The target was a cupin domain-containing protein from Negativicutes, or possibly one domain of it. Its binding site spanned several strands and their connecting loops, where positively charged side chains lay among histidines, tyrosines and nonpolar residues.

Target sequence: MIKRAGTFNEEIRPNMLGGKGEVKLMHLMEGGEFQGKGRLFSINTIKPGCSIGSHQHKGDVEAYYVLKGEATYYDNGERTILKPGDMAFTDNMQSHGIENEGTEDVEVLALILYA

The starting design was a minibinder of 71 residues, with three helices and a loop forming its tail.

Starting sequence: QLTQEQQEFAELMLDMLQEVLEEHPDNEELQRLRQEFMREARQGLSRREQHQFLQRYHEILRDNFPDDYYV

Folding the sequences together gives this model.
């Protein structure tokens, strides 16, 4: 099966986990396609001034791969900048948050797998 | 009789359920999920069964309590 550009389900989530503004999720995989092994494979768009608040992963893990823009990223509270081509991995029981403090859209490829 | 991994998952899942039920004490789906988990976890859950409980947990949050759902 091939999914063509422009056909993905999109949703907008405001104030994620105490964050600012909203985040758009474009779901690349959904439902049974994960075969019970994960719950997220998406491109997340974070506009200037928007964020996902810091949170802990419990029973799952997450990878963020930066496609576009520069993100302020909190790795267990440690602030750093992620640039296109960088990848951050949050293991089970670790915490992270992401924020766009720049002037361009941030796009990340996000994957959540159960631990 | 439970493996260490099974015991750790049970503690984690019950802690997660306790935290969300403190915010939503009257939610019947979460209460039912906790009751079913407590019954089934006693016998040791396979990894696949553990993932099924996690999936059900996150589906309830996504559909009913978006402020508690993380991506």
């Amino acid at each position: 099966m091939i999914k063509r550009a422009g056909t993905f389900n999109e949703e907008i989530r405001p104030n994620m986990l105490g964050g600012k503004g909203e985040v758009k999720l474009m779901h690349l995989m959904e439902g049974g396609e994960f075969q019970g092994k994960g719950r997220l494979f998406s491109i997340n768009t974070i506009k200037p001034g928007c964020s996902i608040g810091s949170h802990q992963h419990k029973g799952d893990v997450e990878a963020y791969y930066v496609l576009k823009g520069e993100a302020t990223y909190y790795d267990n509270g440690e602030r750093t900048i992620l640039k296109p081509g960088d990848m951050a991995f949050t293991d089970n029981m670790q915490s992270h948050g992401i924020e766009n403090e720049g002037t361009e859209d941030v796009e990340v490829l996000a994957l959540i797998l159960y631990a | 009789q439970l493996t260490q991994e099974q015991q750790e998952f049970a503690e984690l899942m019950l802690d997660m359920l306790q935290e969300v039920l403190e915010e939503h004490p009257d939610n019947e789906e979460l209460q039912r999920l906790r009751q079913e988990f407590m019954r089934e976890a006693r016998q040791g859950l396979s990894r696949r069964e553990q993932h099924q409980f996690l999936q059900r947990y996150h589906e309830i949050l996504r559909d009913n309590f978006p402020d508690d759902y993380y991506v």

Each trial mutated the parent sequence, meaning the best binder so far. All structures and changes in binding described here came from computation rather than experiment.

## Trial 1: Position 51

Changing histidine 51 to glutamine, in helix 3, sent computed binding down. Both side chains rested against target Tyr114, but only histidine hydrogen-bonded to the backbone of target Ala115. Losing that bond probably explained the drop.

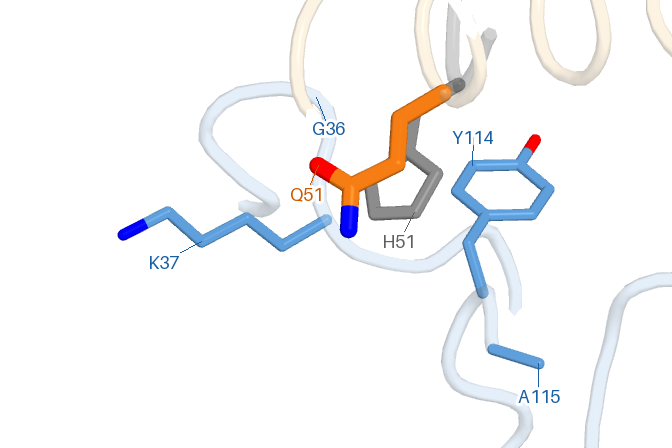
Histidine 51 (gray) to glutamine (orange), with target Tyr114 and Ala115 in blue. These views use one predicted model apiece and draw its polar contacts as dashes; the text follows the consensus of the predictions, so the two can differ.

## Trial 2: Positions 48 and 69

Arginine 48 to glutamine and tyrosine 69 to glutamine left computed binding about level, and neither was kept. Position 48, in helix 3, had no steady target contact either way. In the tail, Gln69 replaced tyrosine's packing against target Arg13 with a hydrogen bond, apparently an even trade.

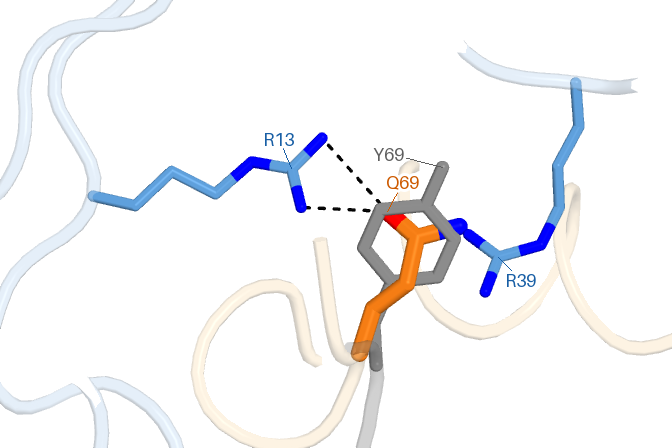
Tyrosine 69 to glutamine, beside target Arg13 and Arg39.

## Trial 3: Positions 12 and 47

With leucine 12 to lysine and arginine 47 to methionine, computed binding went down sharply. In helix 1, Leu12 had packed against target Lys58 and Met93, whereas lysine only grazed Asn92 and Met93. In helix 3, methionine lost arginine's hydrogen bond to the backbone of target Ala115. Either loss could have been responsible.

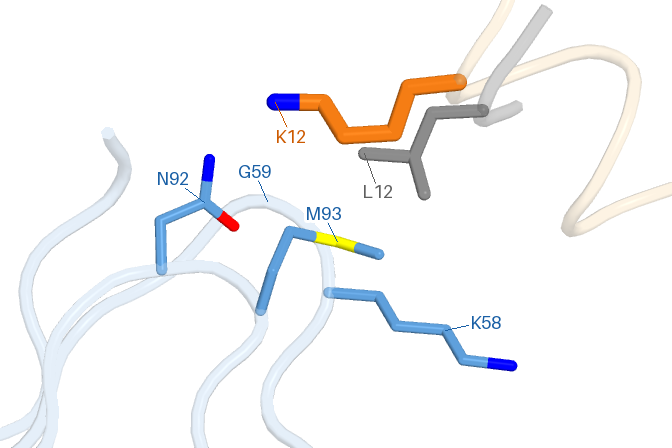
Leucine 12 to lysine, near target Lys58, Asn92 and Met93.

## Trial 4: Positions 17 and 55

Leucine 17 to phenylalanine and glutamine 55 to aspartate sent computed binding up, and both entered the parent sequence. Binder position 17, in helix 1, made no steady target contact before or after. In helix 3, Asp55 kept the packing against target Tyr114 and added a hydrogen bond to it. That suited a carboxylate, a good acceptor, although neither mutation was tested alone.

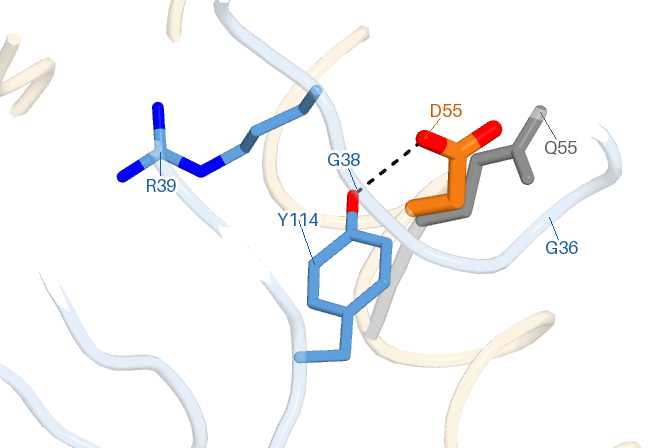
Glutamine 55 to aspartate, beside target Arg39 and Tyr114.

## Trial 5: Positions 16 and 51

After methionine 16 to serine and histidine 51 to valine, computed binding fell steeply. In helix 1, the short serine scarcely reached target Lys58, where methionine had packed. Valine still met target Tyr114 but could not hydrogen-bond to Ala115. Binder Leu12 also lost target Met93, and a new hydrogen bond from binder Arg62 to target His27 evidently did not compensate.

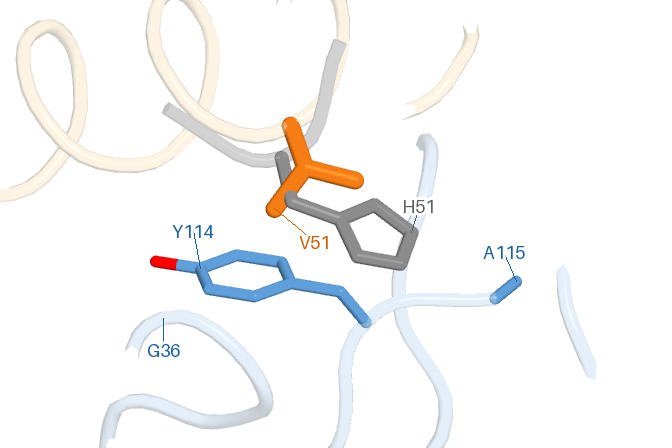
Histidine 51 to valine, near target Tyr114 and Ala115.

## Trial 6: Position 38

Mutating methionine 38 to glutamate left computed binding essentially unchanged. Neither residue made steady contact with the target from helix 2, and methionine stayed.

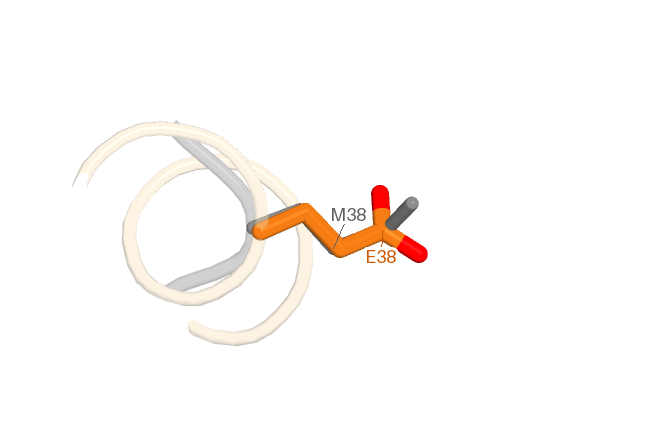
Methionine 38 to glutamate, with no target residue close enough to show.

## Trial 7: Position 55

Aspartate 55 to arginine brought computed binding down. Arginine lay against target Tyr114 without the hydrogen bond, supporting the idea that this bond mattered. Elsewhere, binder Asp15 gained a salt bridge with target Lys58, while binder Arg62 lost a backbone hydrogen bond to target Arg13.

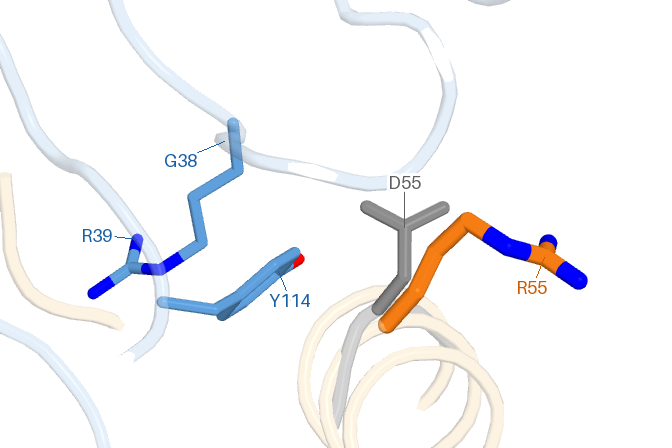
Aspartate 55 to arginine, beside target Arg39 and Tyr114.

## Trial 8: Positions 67 and 70

With aspartate 67 to alanine and tyrosine 70 to proline, computed binding went up, and both tail mutations were carried forward. Tyr70 had packed against target Leu17, Arg39, His55, His57 and Asp60, hydrogen-bonding to Asp60 and the Lys58 backbone. Proline retained only the His55 packing and a backbone hydrogen bond to Arg39.

However, Ala67 formed a backbone-to-backbone hydrogen bond with target Leu17, which aspartate had merely brushed. Binder Asp15 paired with target Lys58, binder Tyr69 shifted from target Arg13 to Arg39, and Arg13 gained packing from binder Pro66 while escaping the like charge of binder Arg62. Proline restricts the backbone, so the pair may have settled the tail into a more favorable shape.

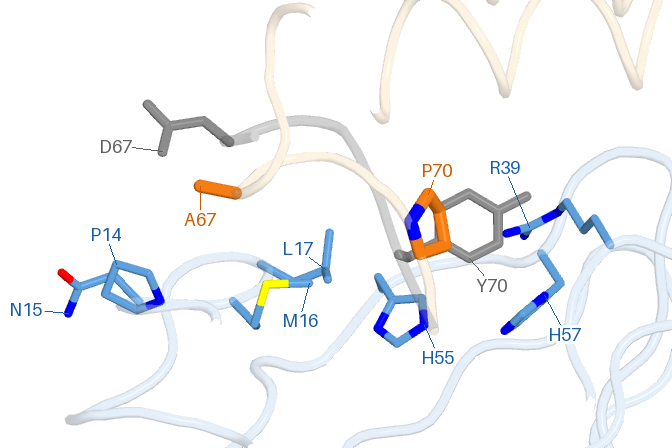
Tyrosine 70 to proline and aspartate 67 to alanine, near target Leu17, Arg39 and His55.

## Trial 9: Positions 12 and 70

Leucine 12 to glutamate and proline 70 to glutamine lowered computed binding. Glu12 held on to target Met93 but lost Lys58, whose salt bridge with binder Asp15 also disappeared. Gln70 added packing against target Leu17 and a hydrogen bond to the Gln56 backbone. The losses around Lys58, or of proline's rigidity, perhaps outweighed those gains.

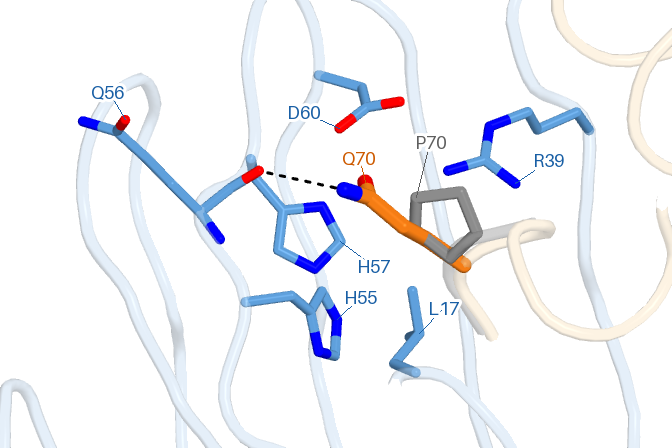
Proline 70 to glutamine, beside target Leu17, His55 and Gln56.

## Trial 10: Positions 62 and 69

Arginine 62 to methionine and tyrosine 69 to glutamine made little difference to computed binding, so the parent sequence stood. Position 62, in helix 3, only skimmed target Arg13 in either form. Gln69 exchanged packing against target Arg39 for a hydrogen bond to Arg13, again with no apparent benefit.

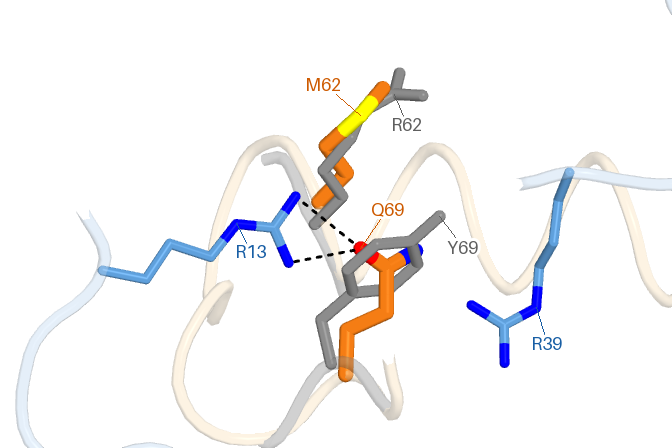
Tyrosine 69 to glutamine and arginine 62 to methionine, near target Arg13 and Arg39.

## Trial 11: Positions 55 and 70

When aspartate 55 to serine was combined with proline 70 to tyrosine, computed binding went down. Serine lost the hydrogen bond to target Tyr114. Tyr70 recovered its broad contacts, but binder Asp15, Pro66 and Ala67 lost their respective interactions with target Lys58, Arg13 and Leu17. The large ring seemed to gain its contacts at other residues' expense, though serine may have contributed to the drop.

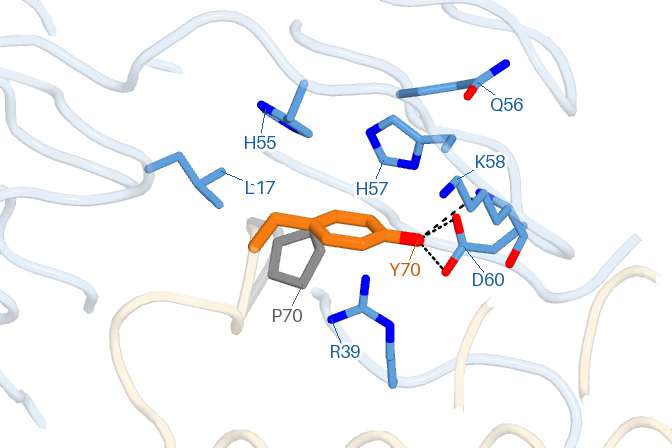
Proline 70 to tyrosine, among target Leu17, Arg39, His55, His57 and Asp60.

## Trial 12: Positions 58 and 71

After histidine 58 to tyrosine and valine 71 to histidine, computed binding held roughly steady, and neither was adopted. Tyr58, in helix 3, still leaned on target Arg39 and added a hydrogen bond to the target's Lys58 backbone. His71 preserved valine's packing against target Met16, Leu25 and Leu40, adding backbone hydrogen bonds to His55 and His96. Contacts lost by binder Asp15, Pro66 and Pro70 may have offset these gains.

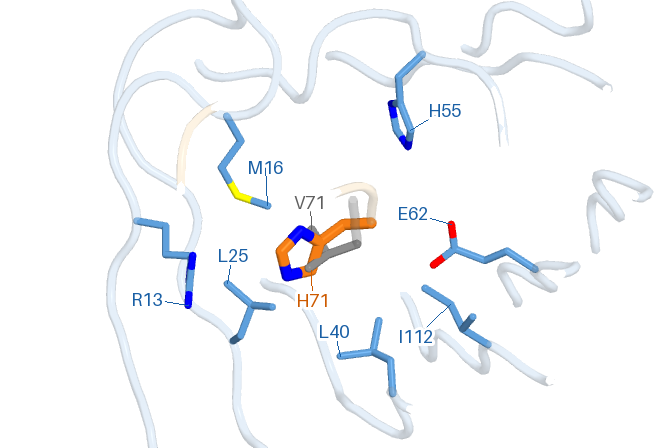
Valine 71 to histidine, among target Met16, Leu25, Leu40 and His55.

## Trial 13: Positions 19 and 54

Glutamate 19 to glutamine and leucine 54 to phenylalanine drove computed binding far down. In helix 1, neutral Gln19 reduced a salt bridge with target Lys58 to a hydrogen bond. In helix 3, Phe54 kept leucine's contacts with target Gly59 and Tyr114 and also reached Lys58 and Asp60, while binder Leu12 lost target Met93. Both the missing charge and crowding by the ring were plausible causes.

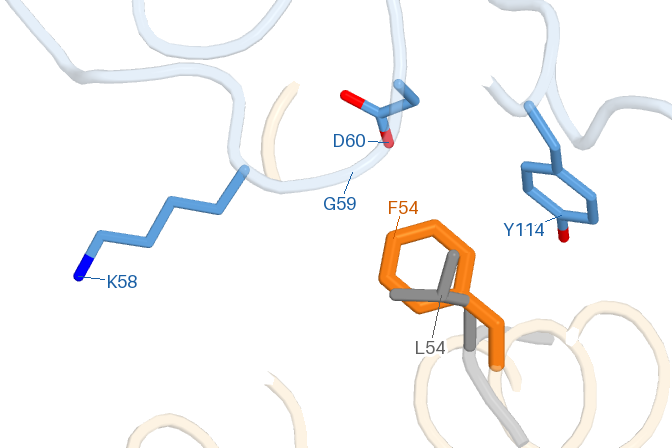
Leucine 54 to phenylalanine, beside target Lys58, Gly59, Asp60 and Tyr114.

## Trial 14: Position 69

Changing tyrosine 69 to aspartate sent computed binding up, and the mutation joined the parent sequence. Tyrosine had simply rested against target Arg39. Aspartate formed salt bridges with both Arg13 and Arg39, plus a backbone hydrogen bond to Arg13. Since neutral glutamine had brought no apparent gain here, negative charge was the likely advantage.

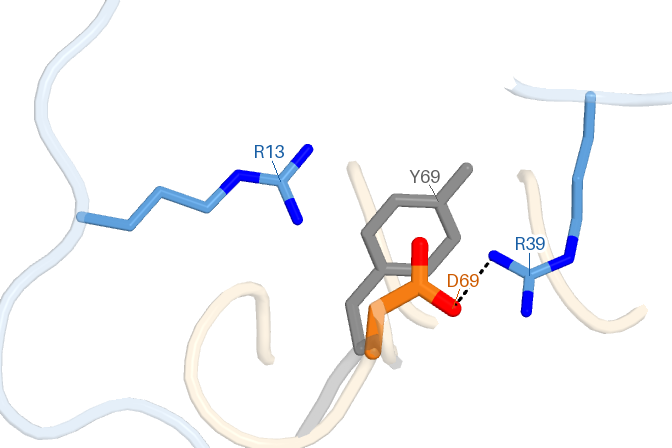
Tyrosine 69 to aspartate, with target Arg13 and Arg39.

## Trial 15: Positions 67 and 71

With alanine 67 to leucine and valine 71 to serine, computed binding went down a long way. Leu67 kept the backbone bond to target Leu17 and added packing against Arg13 and Pro14. Ser71 hydrogen-bonded to target Arg13 but gave up the nonpolar contacts with Met16, Leu25 and Leu40. That loss probably mattered, although Arg13 also lost its packing with binder Pro66 and its salt bridge with binder Asp69.

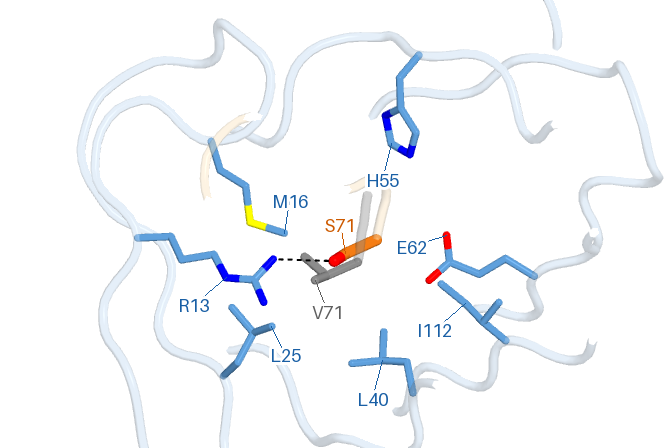
Valine 71 to serine, near target Arg13, Met16, Leu25 and Leu40.

## Trial 16: Position 12

Leucine 12 to isoleucine left computed binding about where it was. The two similarly sized, nonpolar side chains both packed against target Lys58 and Met93, and leucine was retained.

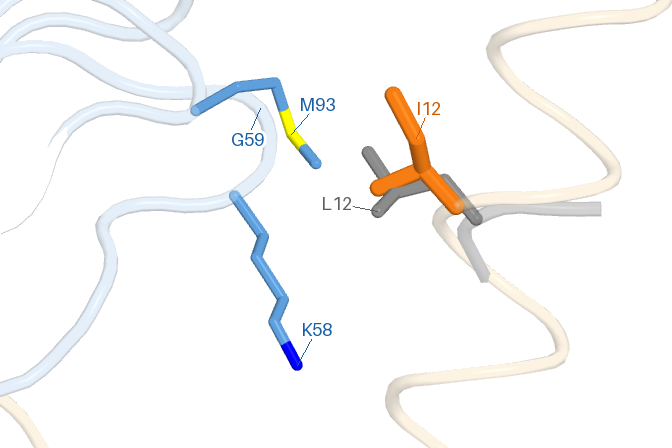
Leucine 12 to isoleucine, beside target Lys58 and Met93.

## The design and its lessons

The best design came from trial 14, with computed binding far above the start. It carried leucine 17 to phenylalanine, glutamine 55 to aspartate, aspartate 67 to alanine, tyrosine 69 to aspartate and tyrosine 70 to proline.

Final sequence: QLTQEQQEFAELMLDMFQEVLEEHPDNEELQRLRQEFMREARQGLSRREQHQFLDRYHEILRDNFPADDPV

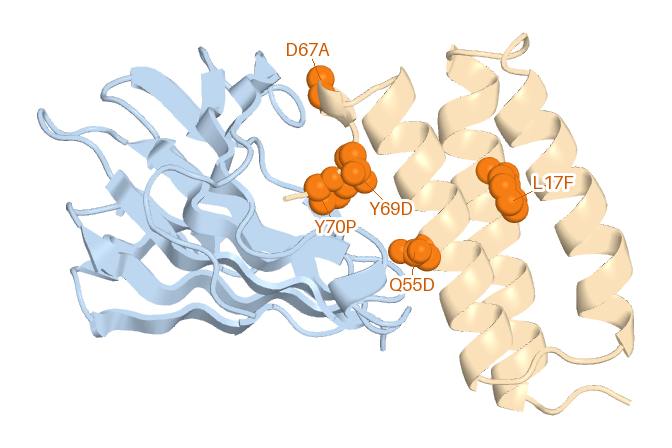
The final complex, with the target in pale blue, the binder in pale orange and mutated side chains as orange spheres.

On helix 1, the predictions favored surrounding target Lys58 with leucine or isoleucine at 12, methionine at 16 and a negative charge at 19. On helix 3, they favored His51, Leu54 and Asp55 around target Tyr114, with histidine and aspartate supplying hydrogen bonds. In the tail, they favored Ala67 together with Pro70, aspartate at 69 bridging target Arg13 and Arg39, and a side chain at 71 large enough to pack against target Met16, Leu25 and Leu40.

The predictions argued against giving up the hydrogen bonds at binder positions 51 and 55. Less certainly, because these mutations came in pairs, they disfavored charge at 12, serine at 16 or 71, a neutral residue at 19 and a bulky ring at 54.